# Substitutions in an antibody Fv against a Rhizobiaceae toxin

## The starting design and its pose

The starting design is an antibody Fv whose heavy chain (HC) and light chain (LC) both rest on a Rhizobiaceae toxin, possibly one domain of it. Every structure and outcome here is a computational prediction, not a measurement.

Target: MKTLIFAPKATADIDHIYDYTDETWGYNQAEEYTFGIRDFCRALSLGERSGRKIDQIKRGYRALAYGSHFIVYRETPTTISIIRVLHQRMNIGGHL

Starting design: VH: EVTLKESGPALVKPTQTLTLTCTFSGFSLSAPGVLVGWIRQPPGKALEWLANINNEDKKTYNPSLKNRLTISKDTSKNQVVLTMTNMDPVDTATYYCARGELIPFDVWGQGTMVTVSS VL: DIQMTQSPSSLSASVGDRVTITCLASEDIRSFLAWYQQKPGKAPKLLIYAADKLLSGVPSRFSGSGSGTDYTLTISSLQPEDFATYYCQQYKRFPWTFGGGTKVEIK

Predicted starting complex, target first:
């Protein structure tokens, strides 16, 4: 099991997703969707899930899809570092 | 490919009720995180948001028009319907429907021009 | 209601120019701001959401910045296909509101 770390921008990304979802759909959808994001992040740290390499965008980075978003992260032998949580329609490379 | 298309009358007389239908493909309005909204644009003027409906049937309306607007969906037909009562010449505009999927309006229809005159 | 004041209302520029468009919200919108491009006779196209997040397929010469009440769209080197009207939109709170638009014209 690897140590799970959230970068400040990843936390801000999740907060933004929560607030938009809460305003537009309501509390239950916001809680459920952002819990799913965090659950997928925990699954990465447990080795239960693995994202695709995106070296063509930025060397050493991986992405895992959840819903309408990609969880962008780095992995070392001891850590999973969540770098961003970005919408699948985004230009990801411009924001890493 | 996601597409939306607006349909309805091109000409409406003052006081009549306008009914516009948004027919879409490439997504379902029953899918989580999806909404459809209506936006209008008078000729040569800025965009004005009218209403949203989401996959959980939460409806939101521009309060300046809320007594005049009704939005509904038929997920089996991939349609959203906007009804606007008591039309006036100032309501002459291009009317757009647009989709959001956990972001603001990322795909728009081509728009339909509605003229209100005697 | 959150009012969006967009400036300038129009500008003339040459290919290669750096263009800056500003959008001022009447209250803190916490970066819940989108930018749209609209060409004549066409529907708007989403360029940027969350103030600075660029959609896929949008050229990297477009960028967004700002926070709180003050937001900016920048085109670093204007191209012929960028002559259009640009709108900001807040989506922090209903009703969603648009700026008045900025028409970018060829000099």
């Amino acid at each position: 099991m690897k140590t799970l770390i959230f970068a400040p921008k990843a936390t801000a990304d999740i907060d933004h997703i929560y607030d938009y979802t809460d305003e537009t759909w309501g509390y239950n959808q916001a809680e459920e969707y952002t819990f799913g994001i965090r659950d997928f992040c925990r699954a990465l740290s447990l080795g239960e899930r693995s994202g695709r390499k995106i070296d063509q965008i930025k060397r050493g980075y991986r992405a895992l899809a959840y819903g309408s978003h990609f969880i962008v992260y780095r992995e070392t032998p001891t850590t999973i570092s969540i770098i961003r949580v970005l919408h699948q329609r985004m230009n990801i490379g411009g924001h890493l | 490919e996601v597409t939306l298309k607006e349909s309805g009358p091109a000409l409406v007389k003052p006081t009549q009720t306008l009914t516009l239908t948004c027919t879409f493909s490439g997504f379902s309005l029953s899918a989580p995180g999806v909404l459809v909204g209506w936006i209008r644009q008078p000729p040569g003027k800025a965009l004005e948001w009218l209403a949203n409906i989401n996959n959980e049937d939460k409806k939101t309306y521009n309060p300046s028009l809320k007594n005049r607007l009704t939005i509904s969906k038929d997920t089996s037909k991939n349609q959203v319907v906007l009804t606007m009562t008591n039309m006036d010449p100032v309501d002459t505009a291009t009317y757009y429907c647009a989709r959001g999927e956990l972001i603001p309006f990322d795909v728009w229809g081509q728009g339909t021009m509605v003229t209100v005159s005697s | 209601d959150i009012q969006m004041t967009q400036s300038p209302s129009s500008l003339s520029a040459s290919v290669g120019d750096r263009v800056t468009i500003t959008c001022l919200a009447s209250e803190d919108i916490r970066s819940f701001l989108a930018w749209y491009q609209q060409k004549p006779g066409k529907a708007p196209k989403l360029l940027i959401y969350a103030a600075d997040k660029l959609l896929s397929g949008v050229p990297s010469r477009f960028s967004g910045s700002g926070s709180g009440t003050d937001y900016t769209l920048t085109i670093s080197s204007l191209q012929p296909e960028d002559f259009a009207t640009y709108y900001c939109q807040q989506y922090k709170r209903f009703p969603w509101t648009f700026g008045g638009g900025t028409k970018v014209e060829i000099k």

Numbering runs sequentially along each chain. Binder residues carry HC or LC, and residues without a prefix belong to the target.

The first two HC loops gather around W25, while the third reaches Y20, Y33, H87 and R89. The LC covers the helical residues H16, D19 and Y20, and its second loop runs along R89, M90 and N91 toward H95.

## The W25 patch and the H16–Y20 helix

Design 1 carries HC L35W and HC E56I. The leucine packs against W25, and the glutamate grazes W25 and Q29. With these on the binder, predicted binding is far below the parent sequence. No reliable pose emerges, so crowding by the tryptophan is only a guess.

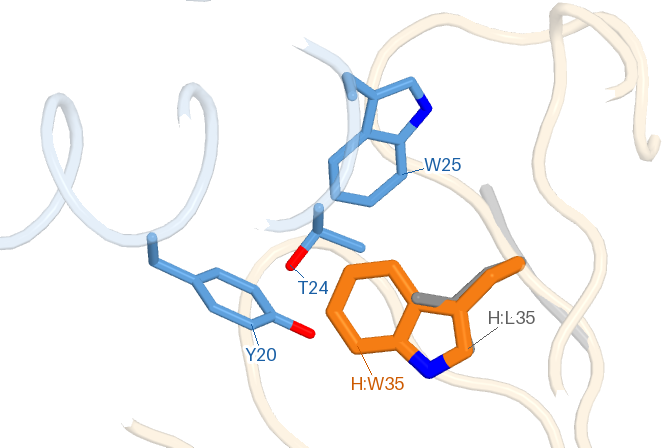
HC L35W is laid onto the parent pose, with the old side chain gray, the new one orange and target Y20, T24 and W25 blue. These views use one predicted model apiece and draw its polar contacts as dashes; the text goes by what most predictions agree on, which may be fewer bonds.

Design 2 combines HC G33D, HC D106E and LC A50V. The glycine lies near W25 and Q29, the aspartate forms a salt bridge with R89, and the alanine rests on H16. Through these substitutions, modelled affinity falls steeply. The pose is uncertain, though a carboxylate beside the aromatic W25 could be costly to bury.

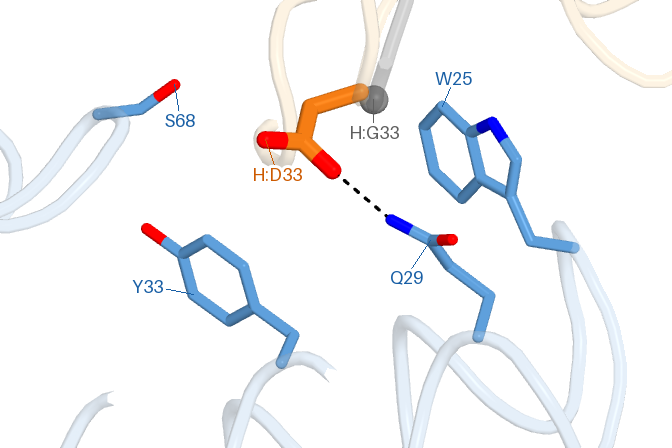
HC G33D is shown with target W25, Q29, Y33 and S68.

Design 3 makes HC V34N, HC N55D and LC K92R. The valine brushes W25, the asparagine hydrogen-bonds to it, and the lysine just reaches E23. Incorporating these is predicted to leave affinity about the same, and the parent sequence stays. Each replacement repeats the old contact, which probably explains the tie, although LC R93 gains a salt bridge to E23.

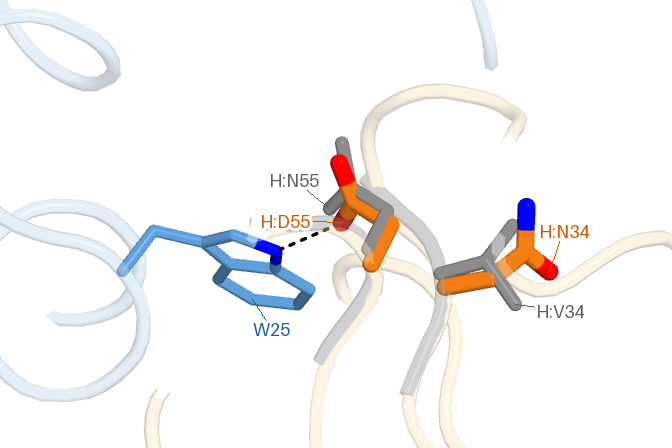
HC N55D and HC V34N are shown with target W25.

Design 4 pairs HC N55R with LC Y49V. The asparagine bonds to W25, while the framework tyrosine lies against H87 and M90 and hydrogen-bonds to the H87 backbone. Predicted binding is down against the parent sequence. The arginine only skims Q29 and the valine only skims M90, so the loss plausibly reflects two surrendered hydrogen bonds and thinner packing.

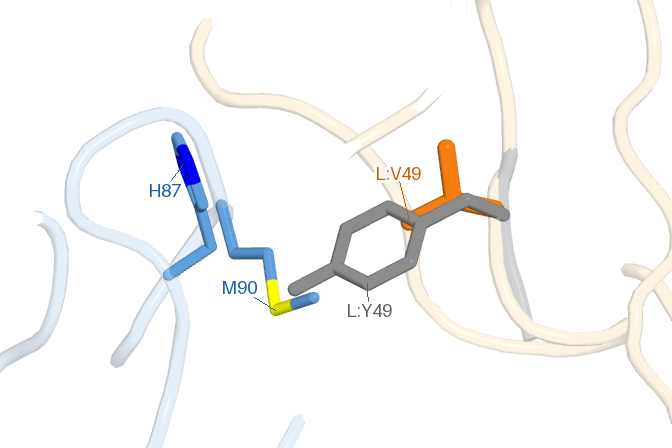
LC Y49V is shown with target H87 and M90.

Design 5 introduces HC D106N, LC S31I and LC Y91Q. The aspartate pairs with R89, the serine grazes H16, and the tyrosine packs against Y20. So modified, the binder's computed affinity drops sharply, and no dependable pose remains. Removing a salt-bridging charge and an aromatic contact together is a likely cause.

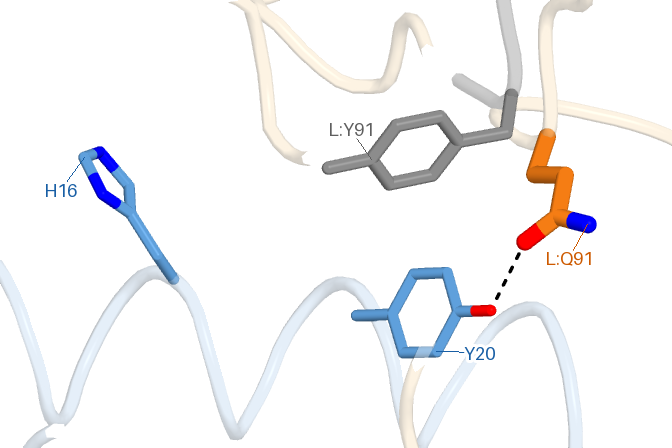
LC Y91Q is shown with target H16 and Y20.

## From Y33 across to R84 and H95

Design 6 carries HC G33F and LC K53E. The glycine hardly meets W25 and Q29. The lysine pairs with D13 and touches M90 and H95, but sits near the positive R84. Incorporating both is expected to boost affinity, and this becomes the parent sequence.

The phenylalanine packs against T21, W25, Q29 and Y33, apparently filling space that glycine leaves empty. The glutamate forms a salt bridge with R84, at the price of a like charge near D13. Either substitution could supply the gain.

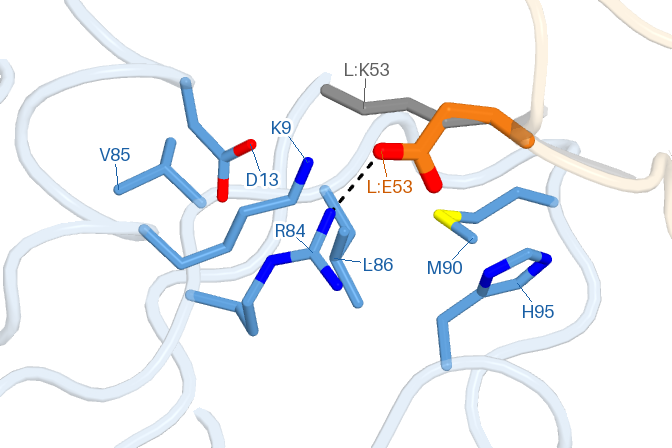
LC K53E is shown with target residues including D13, R84, M90 and H95.

Design 7 makes HC I103W and LC F32R. The isoleucine contacts H87 and R89 and bonds to Y20 through its backbone, while the phenylalanine covers H16, D19 and Y20. Predicted binding is far down on the parent sequence.

The tryptophan adds an H87 hydrogen bond and M90 packing, and the arginine pairs with D19. However, the arginine leaves Y20, and LC A50 loses H16. That lost helix packing may matter, but the contacts do not readily explain so large a drop.

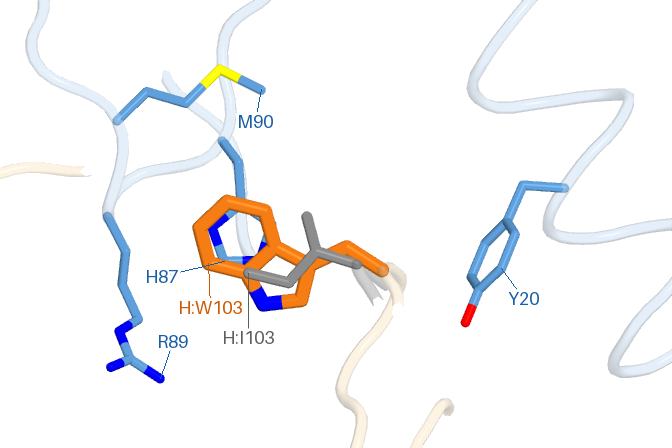
HC I103W is shown with target Y20, H87, R89 and M90.

Design 8 combines HC L35Y, HC E56L and HC K58T. The leucine rests on W25, the glutamate skims W25 and Q29, and the lysine hydrogen-bonds to the E23 backbone. Through these changes, modelled affinity falls.

The tyrosine bonds to Y20 and packs against T24 and W25, and the new leucine meets W25 and Q29. The short threonine loses E23, while HC L102 leaves T21 and LC F94 leaves T24. The added bulk may displace useful neighbours.

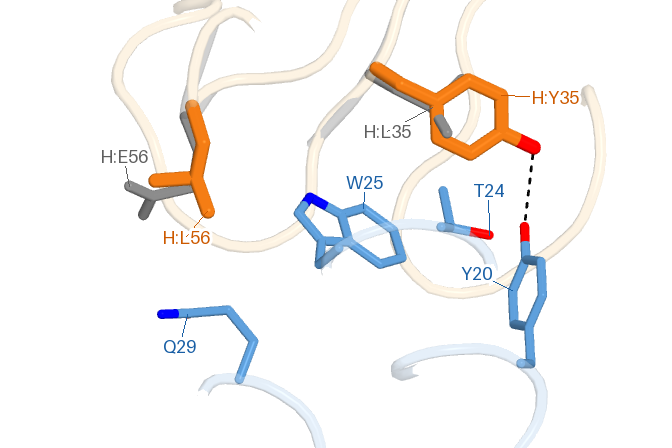
HC L35Y and HC E56L are shown with target Y20, T24, W25 and Q29.

Design 9 introduces LC F32L, LC L54N and LC K92R. The phenylalanine covers H16, D19 and Y20, the leucine's backbone bonds to N91 and H95, and the lysine grazes E23. Incorporating them is predicted to raise affinity, and all three enter the parent sequence.

LC L32 keeps the three helix contacts, LC N54 adds H95 packing, and LC R92 lies against D19. Nearby, LC R30 and LC S31 settle onto D19 and H16, and LC R93 pairs with E23. A closer LC fit may outweigh the packing that HC L102 loses at T21, W25 and S68.

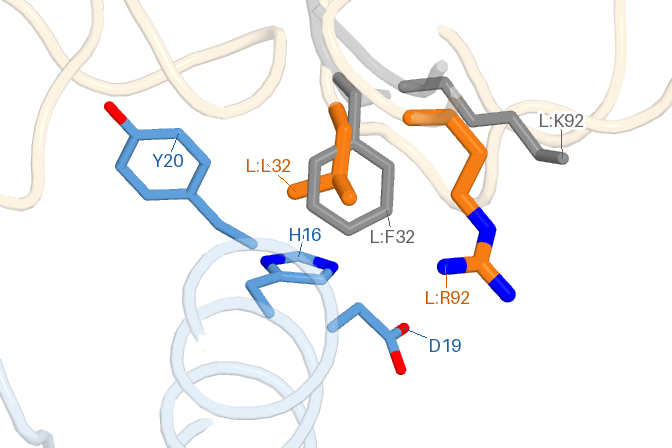
LC F32L and LC K92R are shown with target H16, D19 and Y20.

Design 10 carries HC F33L, HC L35I and LC D52S. The phenylalanine spans T21, W25, Q29 and Y33, the leucine touches W25, and the aspartate now pairs with K9. Computed binding is down against the parent sequence. HC L33 misses T21 and Q29, and the serine gives up the salt bridge. Those losses seem to exceed the benefit of HC I35 reaching T24.

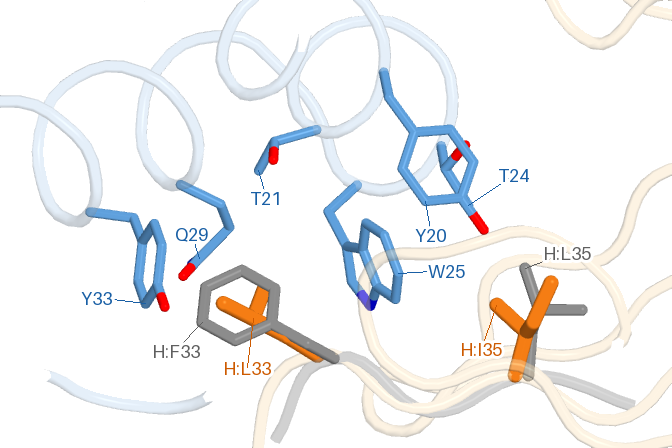
HC F33L and HC L35I are shown with target residues including T21, T24, W25, Q29 and Y33.

## The R89–N91 loop and the central aromatic residues

Design 11 makes HC N55F, LC N54H and LC L55Q. The HC asparagine bonds to W25, the LC asparagine holds N91 and H95, and the leucine brushes R89, M90 and N91. With the binder so altered, expected affinity falls a long way. There is no trustworthy pose to inspect, but phenylalanine cannot keep the side-chain hydrogen bond to W25, which may contribute.

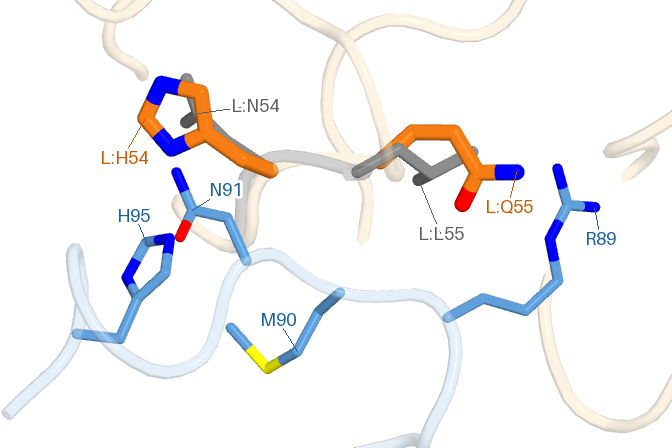
LC N54H and LC L55Q are laid onto the parent pose beside target R89, M90, N91 and H95.

Design 12 pairs HC L102R with LC S31T. The leucine sits against Y33 and H69, and the serine against H16. Incorporating the pair is predicted to reduce affinity. The arginine keeps that packing, adds S68 and bonds to T21, but its charge may be poorly suited to these aromatic surroundings. The threonine only grazes H16, and LC N54 loses its backbone bond to N91.

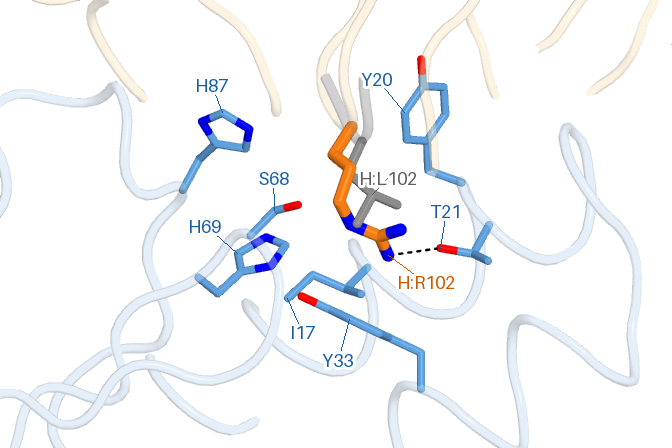
HC L102R is shown with target residues including T21, Y33, S68 and H69.

Design 13 combines HC F33I, HC I103F and LC L55F. The phenylalanine fills the patch around W25 and Y33, the isoleucine contacts Y20, H87 and R89, and the leucine skims the R89–N91 loop. Predicted binding is far below the parent sequence. The pose is unresolved, but losing one fitted ring while adding two elsewhere could spoil the match in shape.

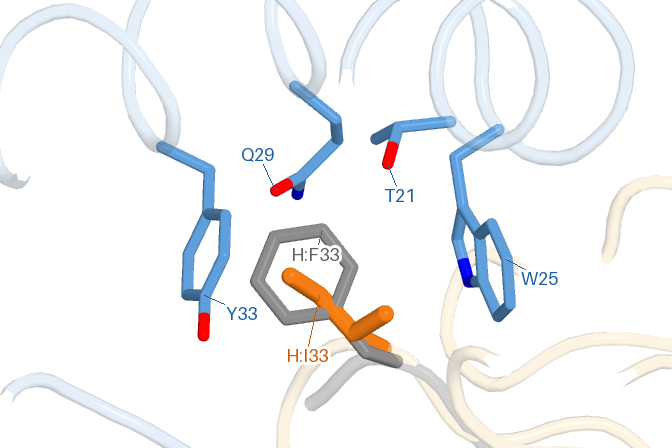
HC F33I is shown with target T21, W25, Q29 and Y33.

## The helical face and the surroundings of H87

Design 14 introduces LC R30W and LC Y91W. The arginine pairs with D19 and bonds to H16 through its backbone, and the tyrosine rests on Y20. Through these substitutions, modelled affinity drops heavily, with no reliable placement of the binder. Tryptophan cannot replace the salt bridge and may be too large beside Y20.

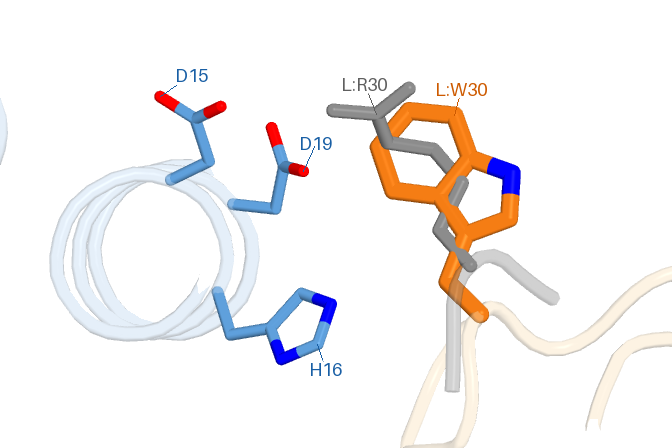
LC R30W is shown with target D15, H16 and D19.

Design 15 carries HC P32K and LC S31I. The proline has no consistent target contact, and the serine touches H16. Incorporating both is expected to improve affinity, and they join the parent sequence.

The lysine reaches E32 to form a new salt bridge, and the isoleucine offers H16 a larger nonpolar surface. HC L102 also regains W25, though HC I103 leaves R89. Both substitutions may help, and the result suggests that LC S31I is not the main problem in design 5.

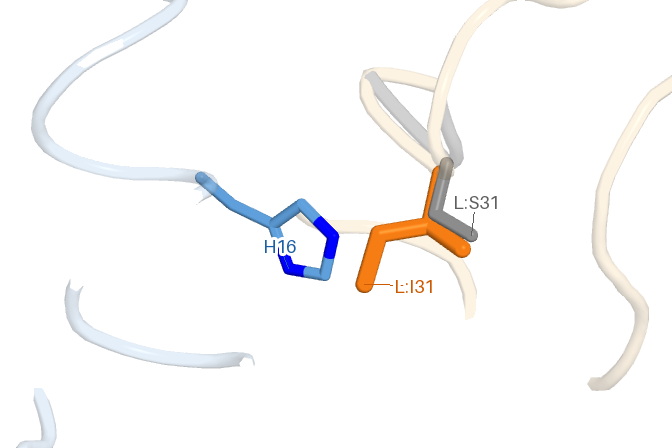
LC S31I is shown with target H16.

Design 16 makes HC F33W, HC D106E and LC N54L. The phenylalanine contacts T21, W25, Q29 and Y33, the aspartate pairs with R89, and the asparagine holds N91 and H95. Predicted binding is roughly flat against the parent sequence, which is retained.

The tryptophan covers the same residues, the glutamate keeps the salt bridge, and the leucine keeps the backbone bonds while losing H95 packing. Conserved chemistry probably explains the tie, and it points away from HC D106E as the cause in design 2.

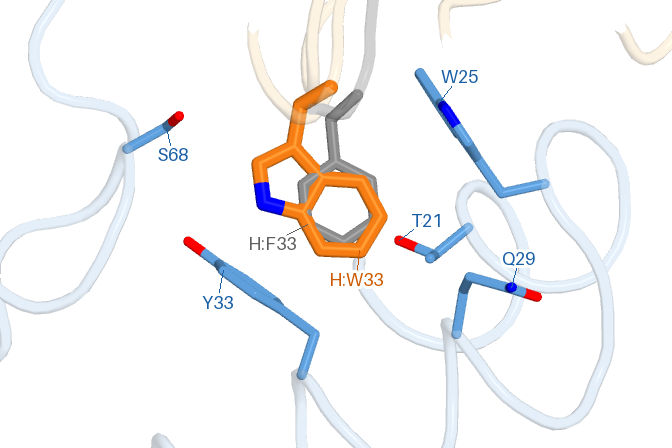
HC F33W is shown with target T21, W25, Q29, Y33 and S68.

Design 17 combines HC V34N, HC E101Q and LC Y49Q. The valine grazes W25, the glutamate hydrogen-bonds to H87 and, through its backbone, to Y20, and the tyrosine lies against H87 and M90. So modified, the binder's computed affinity rises, and this becomes the parent sequence.

The asparagine still only brushes W25, HC Q101 makes a backbone bond to H87, and LC Q49 keeps just M90. These direct contacts do not explain the gain. It may come from neighbours settling, as HC L102 reaches T21, HC I103 reaches M90 and LC A50 returns to H16.

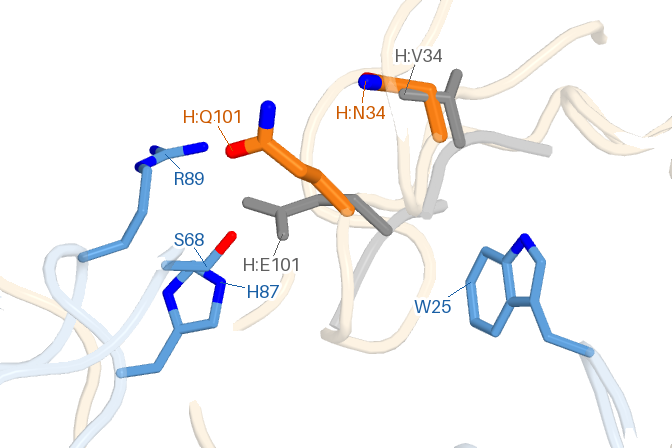
HC E101Q and HC V34N are shown with target W25, S68, H87 and R89.

Design 18 introduces HC N55F, LC E53G and LC L55F. The asparagine bonds to W25, the glutamate engages R84, H16 and M90, and the leucine now rests on M90. Incorporating these is predicted to reduce affinity greatly.

HC F55 packs against W25 and Q29, and LC F55 shifts to R89. The glycine loses the R84 salt bridge and H16 hydrogen bond, while HC N54 and HC K58 release the backbones of T24 and E23. New ring contacts apparently cannot replace these polar anchors.

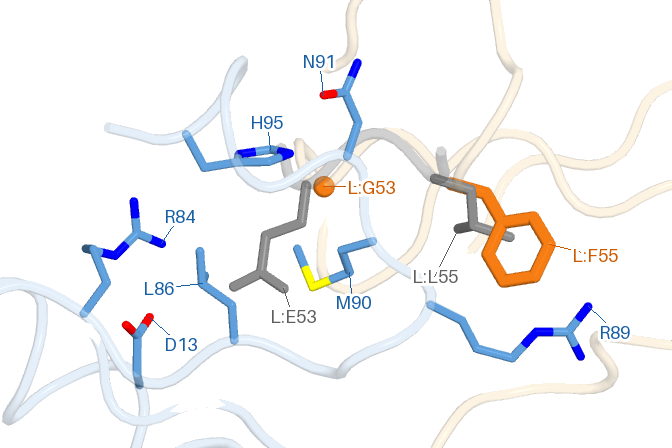
LC E53G and LC L55F are shown with target residues including D13, R84, R89 and M90.

## The whole interface

Design 17 is the best overall, with a confidently modelled interface and predicted binding far better than the start. It carries HC P32K, HC G33F, HC V34N and HC E101Q, together with LC S31I, LC F32L, LC Y49Q, LC K53E, LC L54N and LC K92R.

Final design: VH: EVTLKESGPALVKPTQTLTLTCTFSGFSLSAKFNLVGWIRQPPGKALEWLANINNEDKKTYNPSLKNRLTISKDTSKNQVVLTMTNMDPVDTATYYCARGQLIPFDVWGQGTMVTVSS VL: DIQMTQSPSSLSASVGDRVTITCLASEDIRILLAWYQQKPGKAPKLLIQAADENLSGVPSRFSGSGSGTDYTLTISSLQPEDFATYYCQQYRRFPWTFGGGTKVEIK

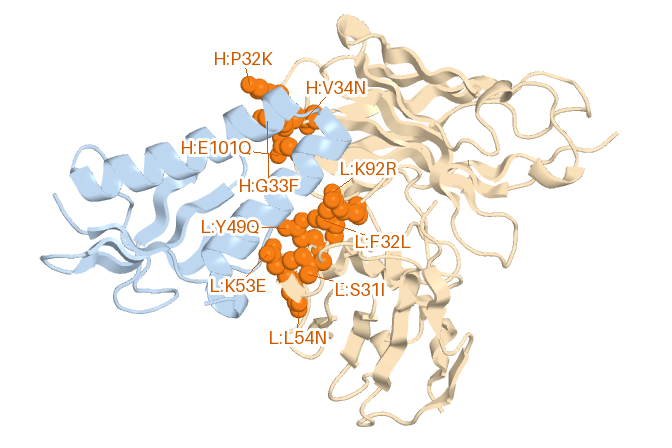
The final complex is shown with the target pale blue, the binder pale orange and side chains that differ from the start as orange spheres.

Because substitutions always come in groups, preferences at single positions remain inferences. Around W25 and Y33, the predictions favor an aromatic ring at HC 33, leucines at HC 35 and HC 102, and a small hydrogen-bonding side chain at HC 55. Along H16 and Y20, they favor aliphatic residues at LC 31 and LC 32, with LC Y91, LC W96 and HC I103 retained.

Around this core, they favor complementary charges: HC K32 for E32, LC R30 for D19, LC R93 for E23, LC D52 for K9, LC E53 for R84, and either acid at HC 106 for R89. The best design also keeps its hydrogen bonds to the backbones of E23, T24, R89 and N91.

The predictions disfavor large rings at HC 35, HC 55, HC 103 and LC 55, charges in the aromatic patch, and removal of a salt bridge without a replacement. Extra contacts appear to help most when the existing anchors stay in place.